Designing a nanobody against an ABM domain protein

The starting design is a nanobody that sits on its target, an ABM domain-containing protein from Sordariales, mainly through its CDR3 loop. Every structure and binding outcome here is computed, not measured.

Target: MTVNILAIFTPKPDRVARLEELARECAAHVKDNEPGTLKYQWFKTGTKEQPKIVVYADKDALNAHAVGPKLKWLLEVEKKEQNLAAPLEILPLEQIAGFASRDGAKI

Starting nanobody: EVQLVESGGGLVEAGGSLRLSCVASGLTSSIQTMAWFRQVPGQEREFVSHIYWREGRTYYADSVKGRFTISRDNAKNAMYLQMNELKPDDTAVYYCAAVHYKIIGEALPGLFDFWGQGTQVTVSS

Here is the predicted structure of the unmutated complex.
Amino acid sequence: MTVNILAIFTPKPDRVARLEELARECAAHVKDNEPGTLKYQWFKTGTKEQPKIVVYADKDALNAHAVGPKLKWLLEVEKKEQNLAAPLEILPLEQIAGFASRDGAKI
Amino acid sequence: EVQLVESGGGLVEAGGSLRLSCVASGLTSSIQTMAWFRQVPGQEREFVSHIYWREGRTYYADSVKGRFTISRDNAKNAMYLQMNELKPDDTAVYYCAAVHYKIIGEALPGLFDFWGQGTQVTVSS
Repeated sequence: MTVNILAIFTPKPDRVARLEELARECAAHVKDNEPGTLKYQWFKTGTKEQPKIVVYADKDALNAHAVGPKLKWLLEVEKKEQNLAAPLEILPLEQIAGFASRDGAKI
Repeated sequence: EVQLVESGGGLVEAGGSLRLSCVASGLTSSIQTMAWFRQVPGQEREFVSHIYWREGRTYYADSVKGRFTISRDNAKNAMYLQMNELKPDDTAVYYCAAVHYKIIGEALPGLFDFWGQGTQVTVSS
């Protein structure tokens, strides 16, 4: 069973680059160490005045907290660095339709 | 570290009212969302309502909307659930939950880090 989560970060305008750095670190870790996470994508959106950084993740939901250890790590970083202009927002998602890869992605 | 203690459960006749309380202690300054869930034996916990701790905005499951009211008292670190027009289907163990981020829309139990022990609500016909 898959749990789908969207997390929305609202960085201060001068901290967007820092959040991008943190996002790259999270993505590298999840790719190398969390094989139960099949989709994990970070995006930048919003405006210059109200920037947003967004991550979509699925998780195979056996035992897990729906929120993985890297999100908890990001919250600890936030306590120290105060990069966000607003609290982190988490949106649970119900999948309606779609696909993740083509059949040719068999390796 | 956050501890949550529920109270106020009991037996009530259908159509009656009951008020649940949840008192939070420990490192409560970073709580962003508090919620009520309920559980019938053999079933998963069902979302009832949540409140954003700082600004007070509320969300309700459709099954309780209009009958239940969630509120908070930040000075007492307490959350309340006023339950009116109770139905036998509202019979469950009610749990208080908390977490350090905002949850948008209907919440899943797996998103919450801190849980109370539960308080039994029984609605007789």

Numbering is sequential along each chain. The backbones of nanobody K102 and I104 hydrogen-bond to target L88 and I90, where a loop runs into a strand. Nanobody Q32 and K102 rest against target P87, I104 against L91, and I103 and L108 against P92. Nanobody Y101 meets target L75, L88 and I90, while L111 meets A66, I90 and P92. Nanobody G110 makes a backbone hydrogen bond to target A66. This design is the first lead. Each variant is built on the current lead and compared with it, and all substitutions are in the nanobody.

1. Problem: What is the expected affinity change for the Y101M, K102A, I104V variant? Solution: A large decrease. No reliable pose emerges. Each substitution shrinks a side chain touching the target's P87 to L91 stretch, so lost nonpolar contact is a plausible cause.

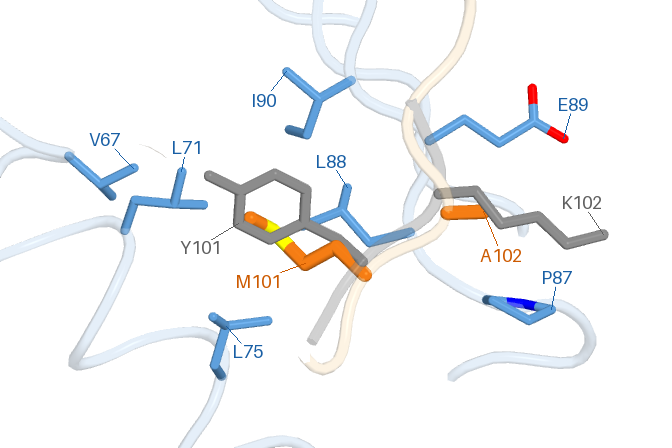
Y101M and K102A near target L75 and P87 to I90, with old side chains gray, new ones orange and target residues blue. Only one of the repeated predictions is pictured each time, with dashes for its possible hydrogen bonds; the text counts only contacts that most of the models share.

2. Problem: Is Y101L, G110R, L111I something I'd regret ordering, binding-wise? Solution: Probably; predicted binding gets much worse. The variant removes the ring beside target L75, puts a long charged chain on the residue bonded to A66, and reshapes a contact with P92. Its placement is too uncertain to show which matters.

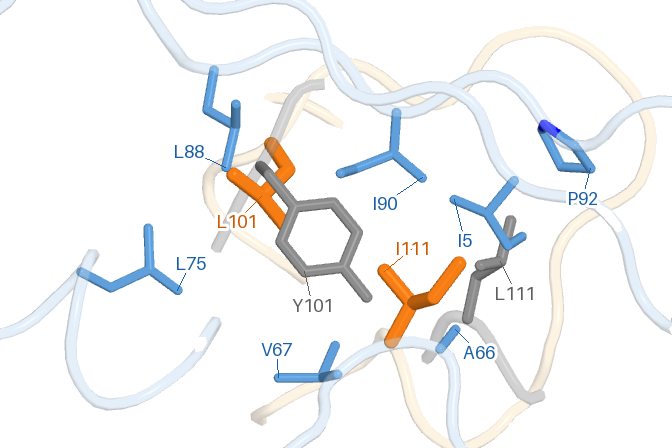
Y101L and L111I near target A66, L75, I90 and P92.

3. Problem: Is predicted binding enhanced by the K102R, I103P variant? Solution: No, diminished, and the pose is uncertain. Proline restricts the backbone and may distort the segment between nanobody 102 and 104, both hydrogen-bonded to the target in the lead. Arginine could also contribute.

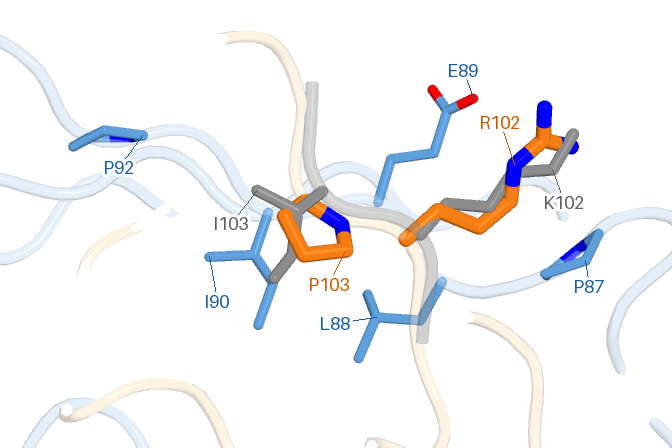
K102R and I103P beside target P87 to I90 and P92.

4. Problem: How is affinity expected to change with Y101L and G110Y? Solution: It decreases, with no dependable pose. Leucine may cover target L75, L88 and I90 less well than tyrosine, or the new ring may fit poorly near A66.

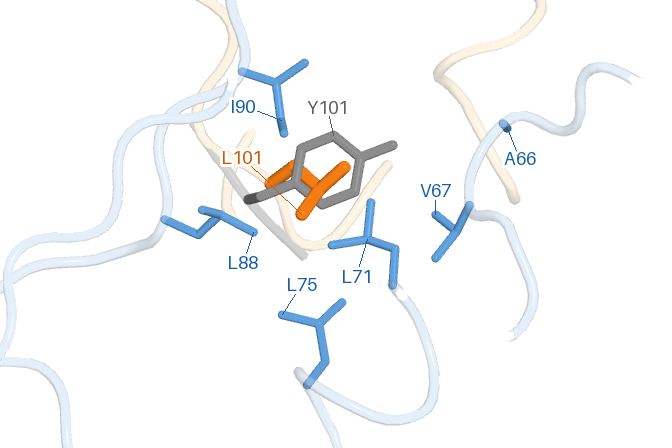
Y101L near target V67, L75, L88 and I90.

5. Problem: Would I regret ordering Y101W with I103N? Solution: Probably; predicted binding falls sharply, and the nanobody cannot be placed reliably. Tryptophan may crowd the tyrosine's site by target L88 and I90, while polar asparagine replaces a hydrophobic contact with P92.

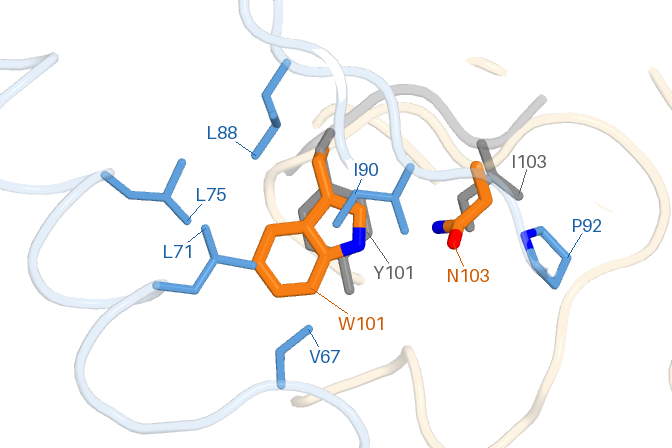
Y101W and I103N near target L75, L88, I90 and P92.

6. Problem: Does the I104Y, G110E variant enhance predicted binding? Solution: No, it is greatly diminished. Both positions make backbone hydrogen bonds in the lead, to target I90 and A66 respectively. Added bulk or charge might disturb these, but no trustworthy pose is available to check.

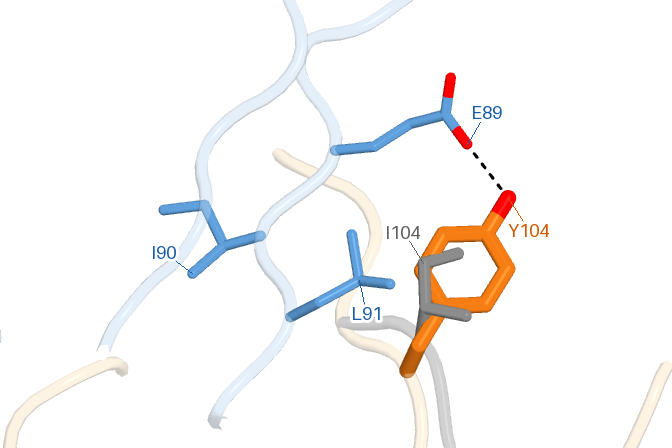
I104Y beside target E89, I90 and L91.

7. Problem: What affinity change is expected from Y101M and I103G? Solution: A large decrease, without a settled pose. Besides losing the ring at 101, the nanobody gives up a side chain touching target P92, and glycine may loosen CDR3.

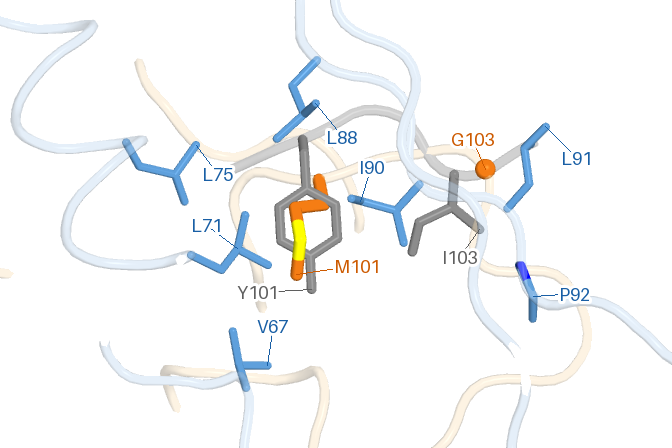
Y101M and I103G near target L75, L88, I90 and P92.

8. Problem: Is Y101M with I103F an order I'd regret? Solution: Probably; predicted binding gets worse. M101 keeps target L88 and I90 but loses L75, and F103 touches I90 instead of P92. Nanobody L108 gains target I5, while L111 loses A66. The new contacts apparently fail to make up for the old.

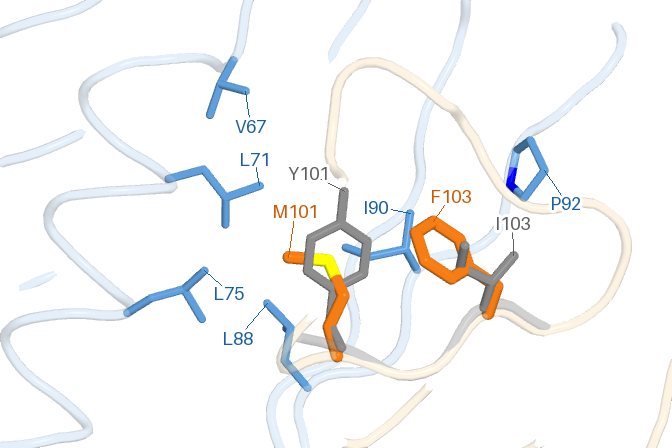
Y101M and I103F near target L75, L88, I90 and P92.

9. Problem: Is predicted binding enhanced by K102I, L108I and G110Q? Solution: Yes, and this variant becomes the current lead. I102 keeps the backbone bonds and the contact with target P87, and adds E89. Isoleucine favors an extended backbone, which may suit pairing with a strand. I108 still meets target P92. Q110 keeps the bond to A66 and also rests against it, while L111 loses that contact. No single substitution can take the credit.

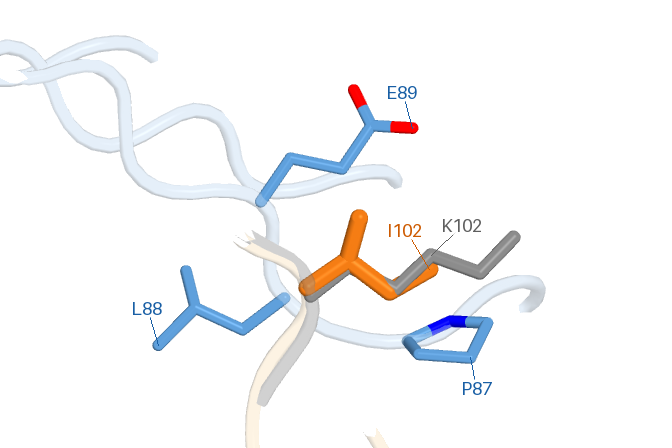
K102I beside target P87, L88 and E89.

10. Problem: What is the expected affinity change for I102R with F112Q? Solution: A large decrease, with no reliable pose. Arginine might seem a partner for target E89, but it replaces a compact hydrophobic contact there. Nanobody F112 only grazes target H65, so a polar replacement could instead act through the shape of CDR3.

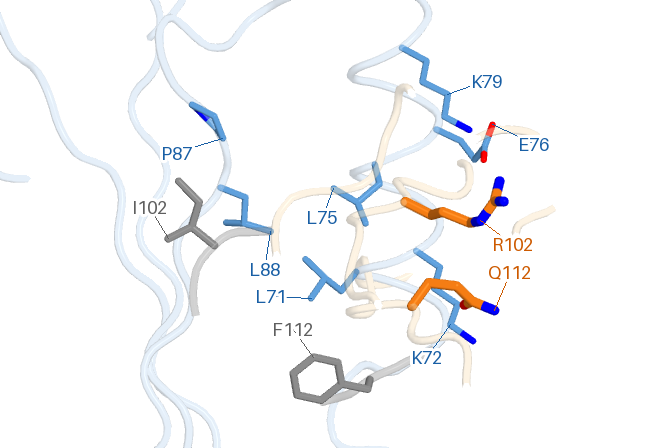
I102R and F112Q laid onto the earlier design's pose, near target L75, P87 and L88.

11. Problem: Would I regret ordering Y101K with I102L? Solution: Probably; predicted binding is far weaker and the pose unresolved. In this lead, Y101 lies against target V67, L75, L88 and I90, a nonpolar patch likely to suit a charge poorly. Leucine also changes the branching beside P87 and E89.

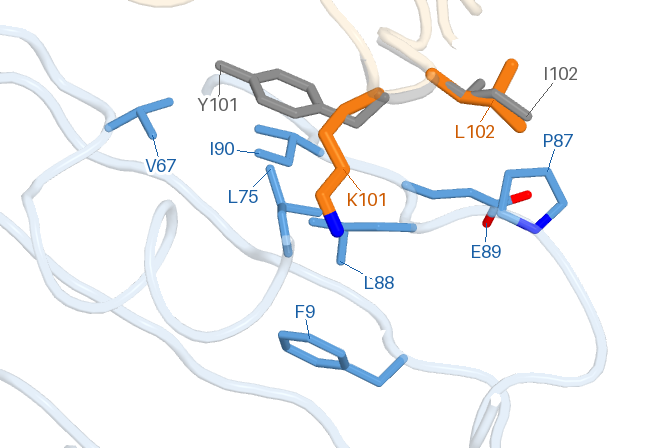
Y101K and I102L laid onto the earlier design's pose, near target V67, L75 and P87 to I90.

12. Problem: Does the Y52R, F112L variant enhance predicted binding? Solution: Yes, and it becomes the current lead. In CDR2, Y52 has no stable target contact, whereas R52 just brushes target E89, perhaps adding charge attraction. L112 loses the faint contact with H65. Such marginal contacts do not really explain the gain.

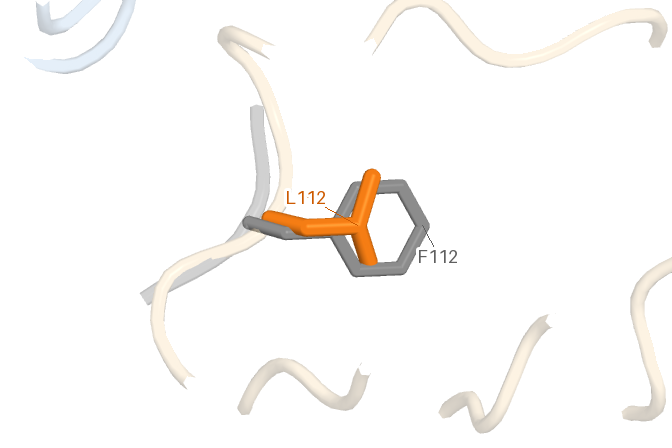
F112L, with no target residue close enough to draw.

13. Problem: How is affinity expected to change with V99A and I104L? Solution: It increases, so both substitutions carry forward into the current lead. CDR3 position 99 has no lasting target contact before or after. L104, like the isoleucine it replaces, touches target E89 and L91 and bonds to I90 through its backbone. A subtly better fit is possible, but the contacts reveal no cause.

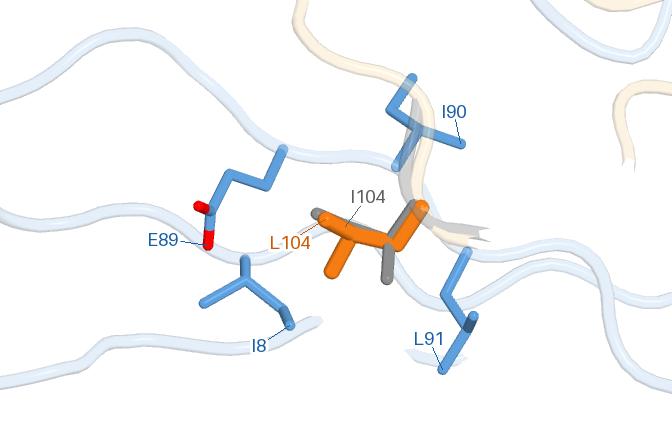
I104L near target I8, E89, I90 and L91.

14. Problem: Is Y101F with L111F something I'd regret ordering? Solution: Probably; predicted binding gets worse. F101 keeps the tyrosine's present partners, target V67, L88 and I90. F111 adds I5, A66 and L91 to I90 and P92. Broader contact does not ensure a better result: the larger ring may fit awkwardly, or the lost hydroxyl at 101 may matter.

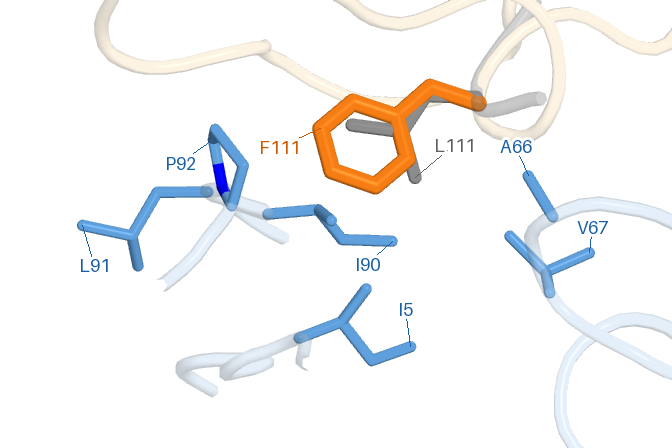
L111F among target I5, A66, I90, L91 and P92.

15. Problem: Is predicted binding enhanced by R54N, I102K and L104I? Solution: No, greatly diminished. Positions 102 and 104 return to their starting residues, yet keep the same partners and backbone bonds along target P87 to L91. CDR2 position 54 has no consistent contact either way. The drop fits a preference for I102 and L104, but the contacts do not explain it, and R54N may contribute.

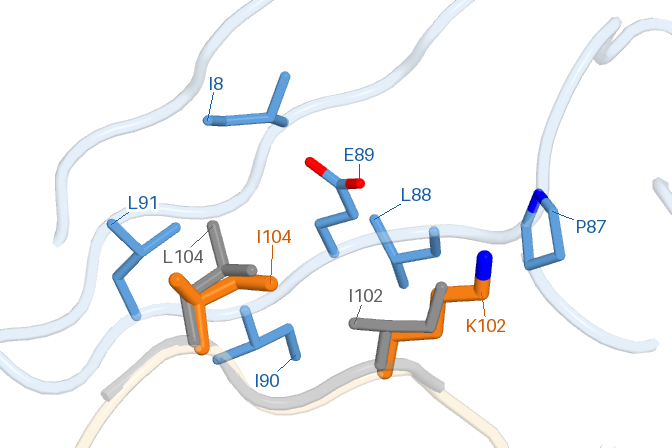
I102K and L104I along target P87 to L91.

16. Problem: What affinity change is expected from H100Y, Q110N and L111Y? Solution: A decrease. Position 100 only skims target L75 either way. Q110 rests against A64 in this lead, and N110 hydrogen-bonds to its backbone instead. Y111 keeps P92 but trades I90 for V3 and I5, and nanobody I108 loses P92. The lost hydrophobic contacts may outweigh the new bond.

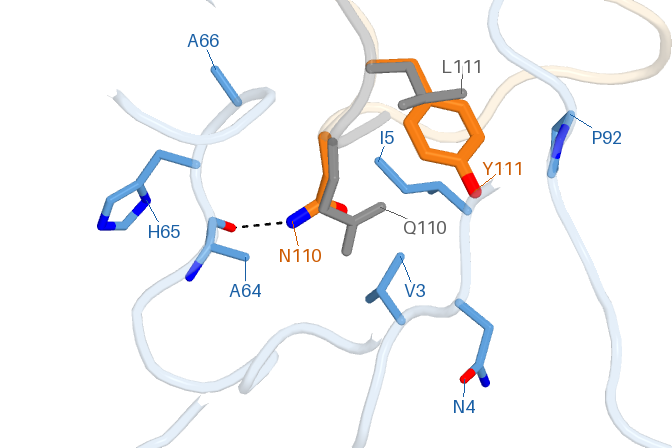
L111Y and Q110N near target V3, I5, A64 and P92.

The best design overall is variant 13, carrying Y52R, V99A, K102I, I104L, L108I, G110Q and F112L. Its modelled interface is confident, and its predicted binding is far better than the start's.

Final nanobody: EVQLVESGGGLVEAGGSLRLSCVASGLTSSIQTMAWFRQVPGQEREFVSHIRWREGRTYYADSVKGRFTISRDNAKNAMYLQMNELKPDDTAVYYCAAAHYIILGEAIPQLLDFWGQGTQVTVSS

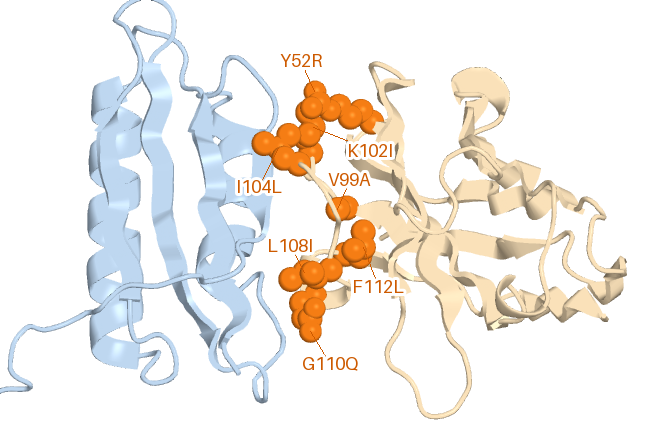
The final complex, with the target pale blue, the nanobody pale orange and side chains that differ from the start as orange spheres.

For this target, the predictions favor a CDR3 that pairs its backbone with target L88 and I90 and covers the surrounding surface with mostly hydrophobic side chains. Nanobody 102 and 104 supply those bonds, and do best here as isoleucine over target P87 and E89 and leucine over E89 and L91. Tyrosine at nanobody 101 covers target V67, L88 and I90, and every variant replacing it fares worse. Aliphatic I108 and L111 meet target P92, with L111 also reaching I90. Neutral Q110 sits by target A64, and Q32 of CDR1 by P87. R52, A99 and L112 accompany gains with little or no direct contact.

The predictions discourage a positive charge at nanobody 101 or 102, replacing I103, a charge at 110, and aromatic rings at 104, 110 or 111. Because every variant combines substitutions, each of these preferences remains an inference.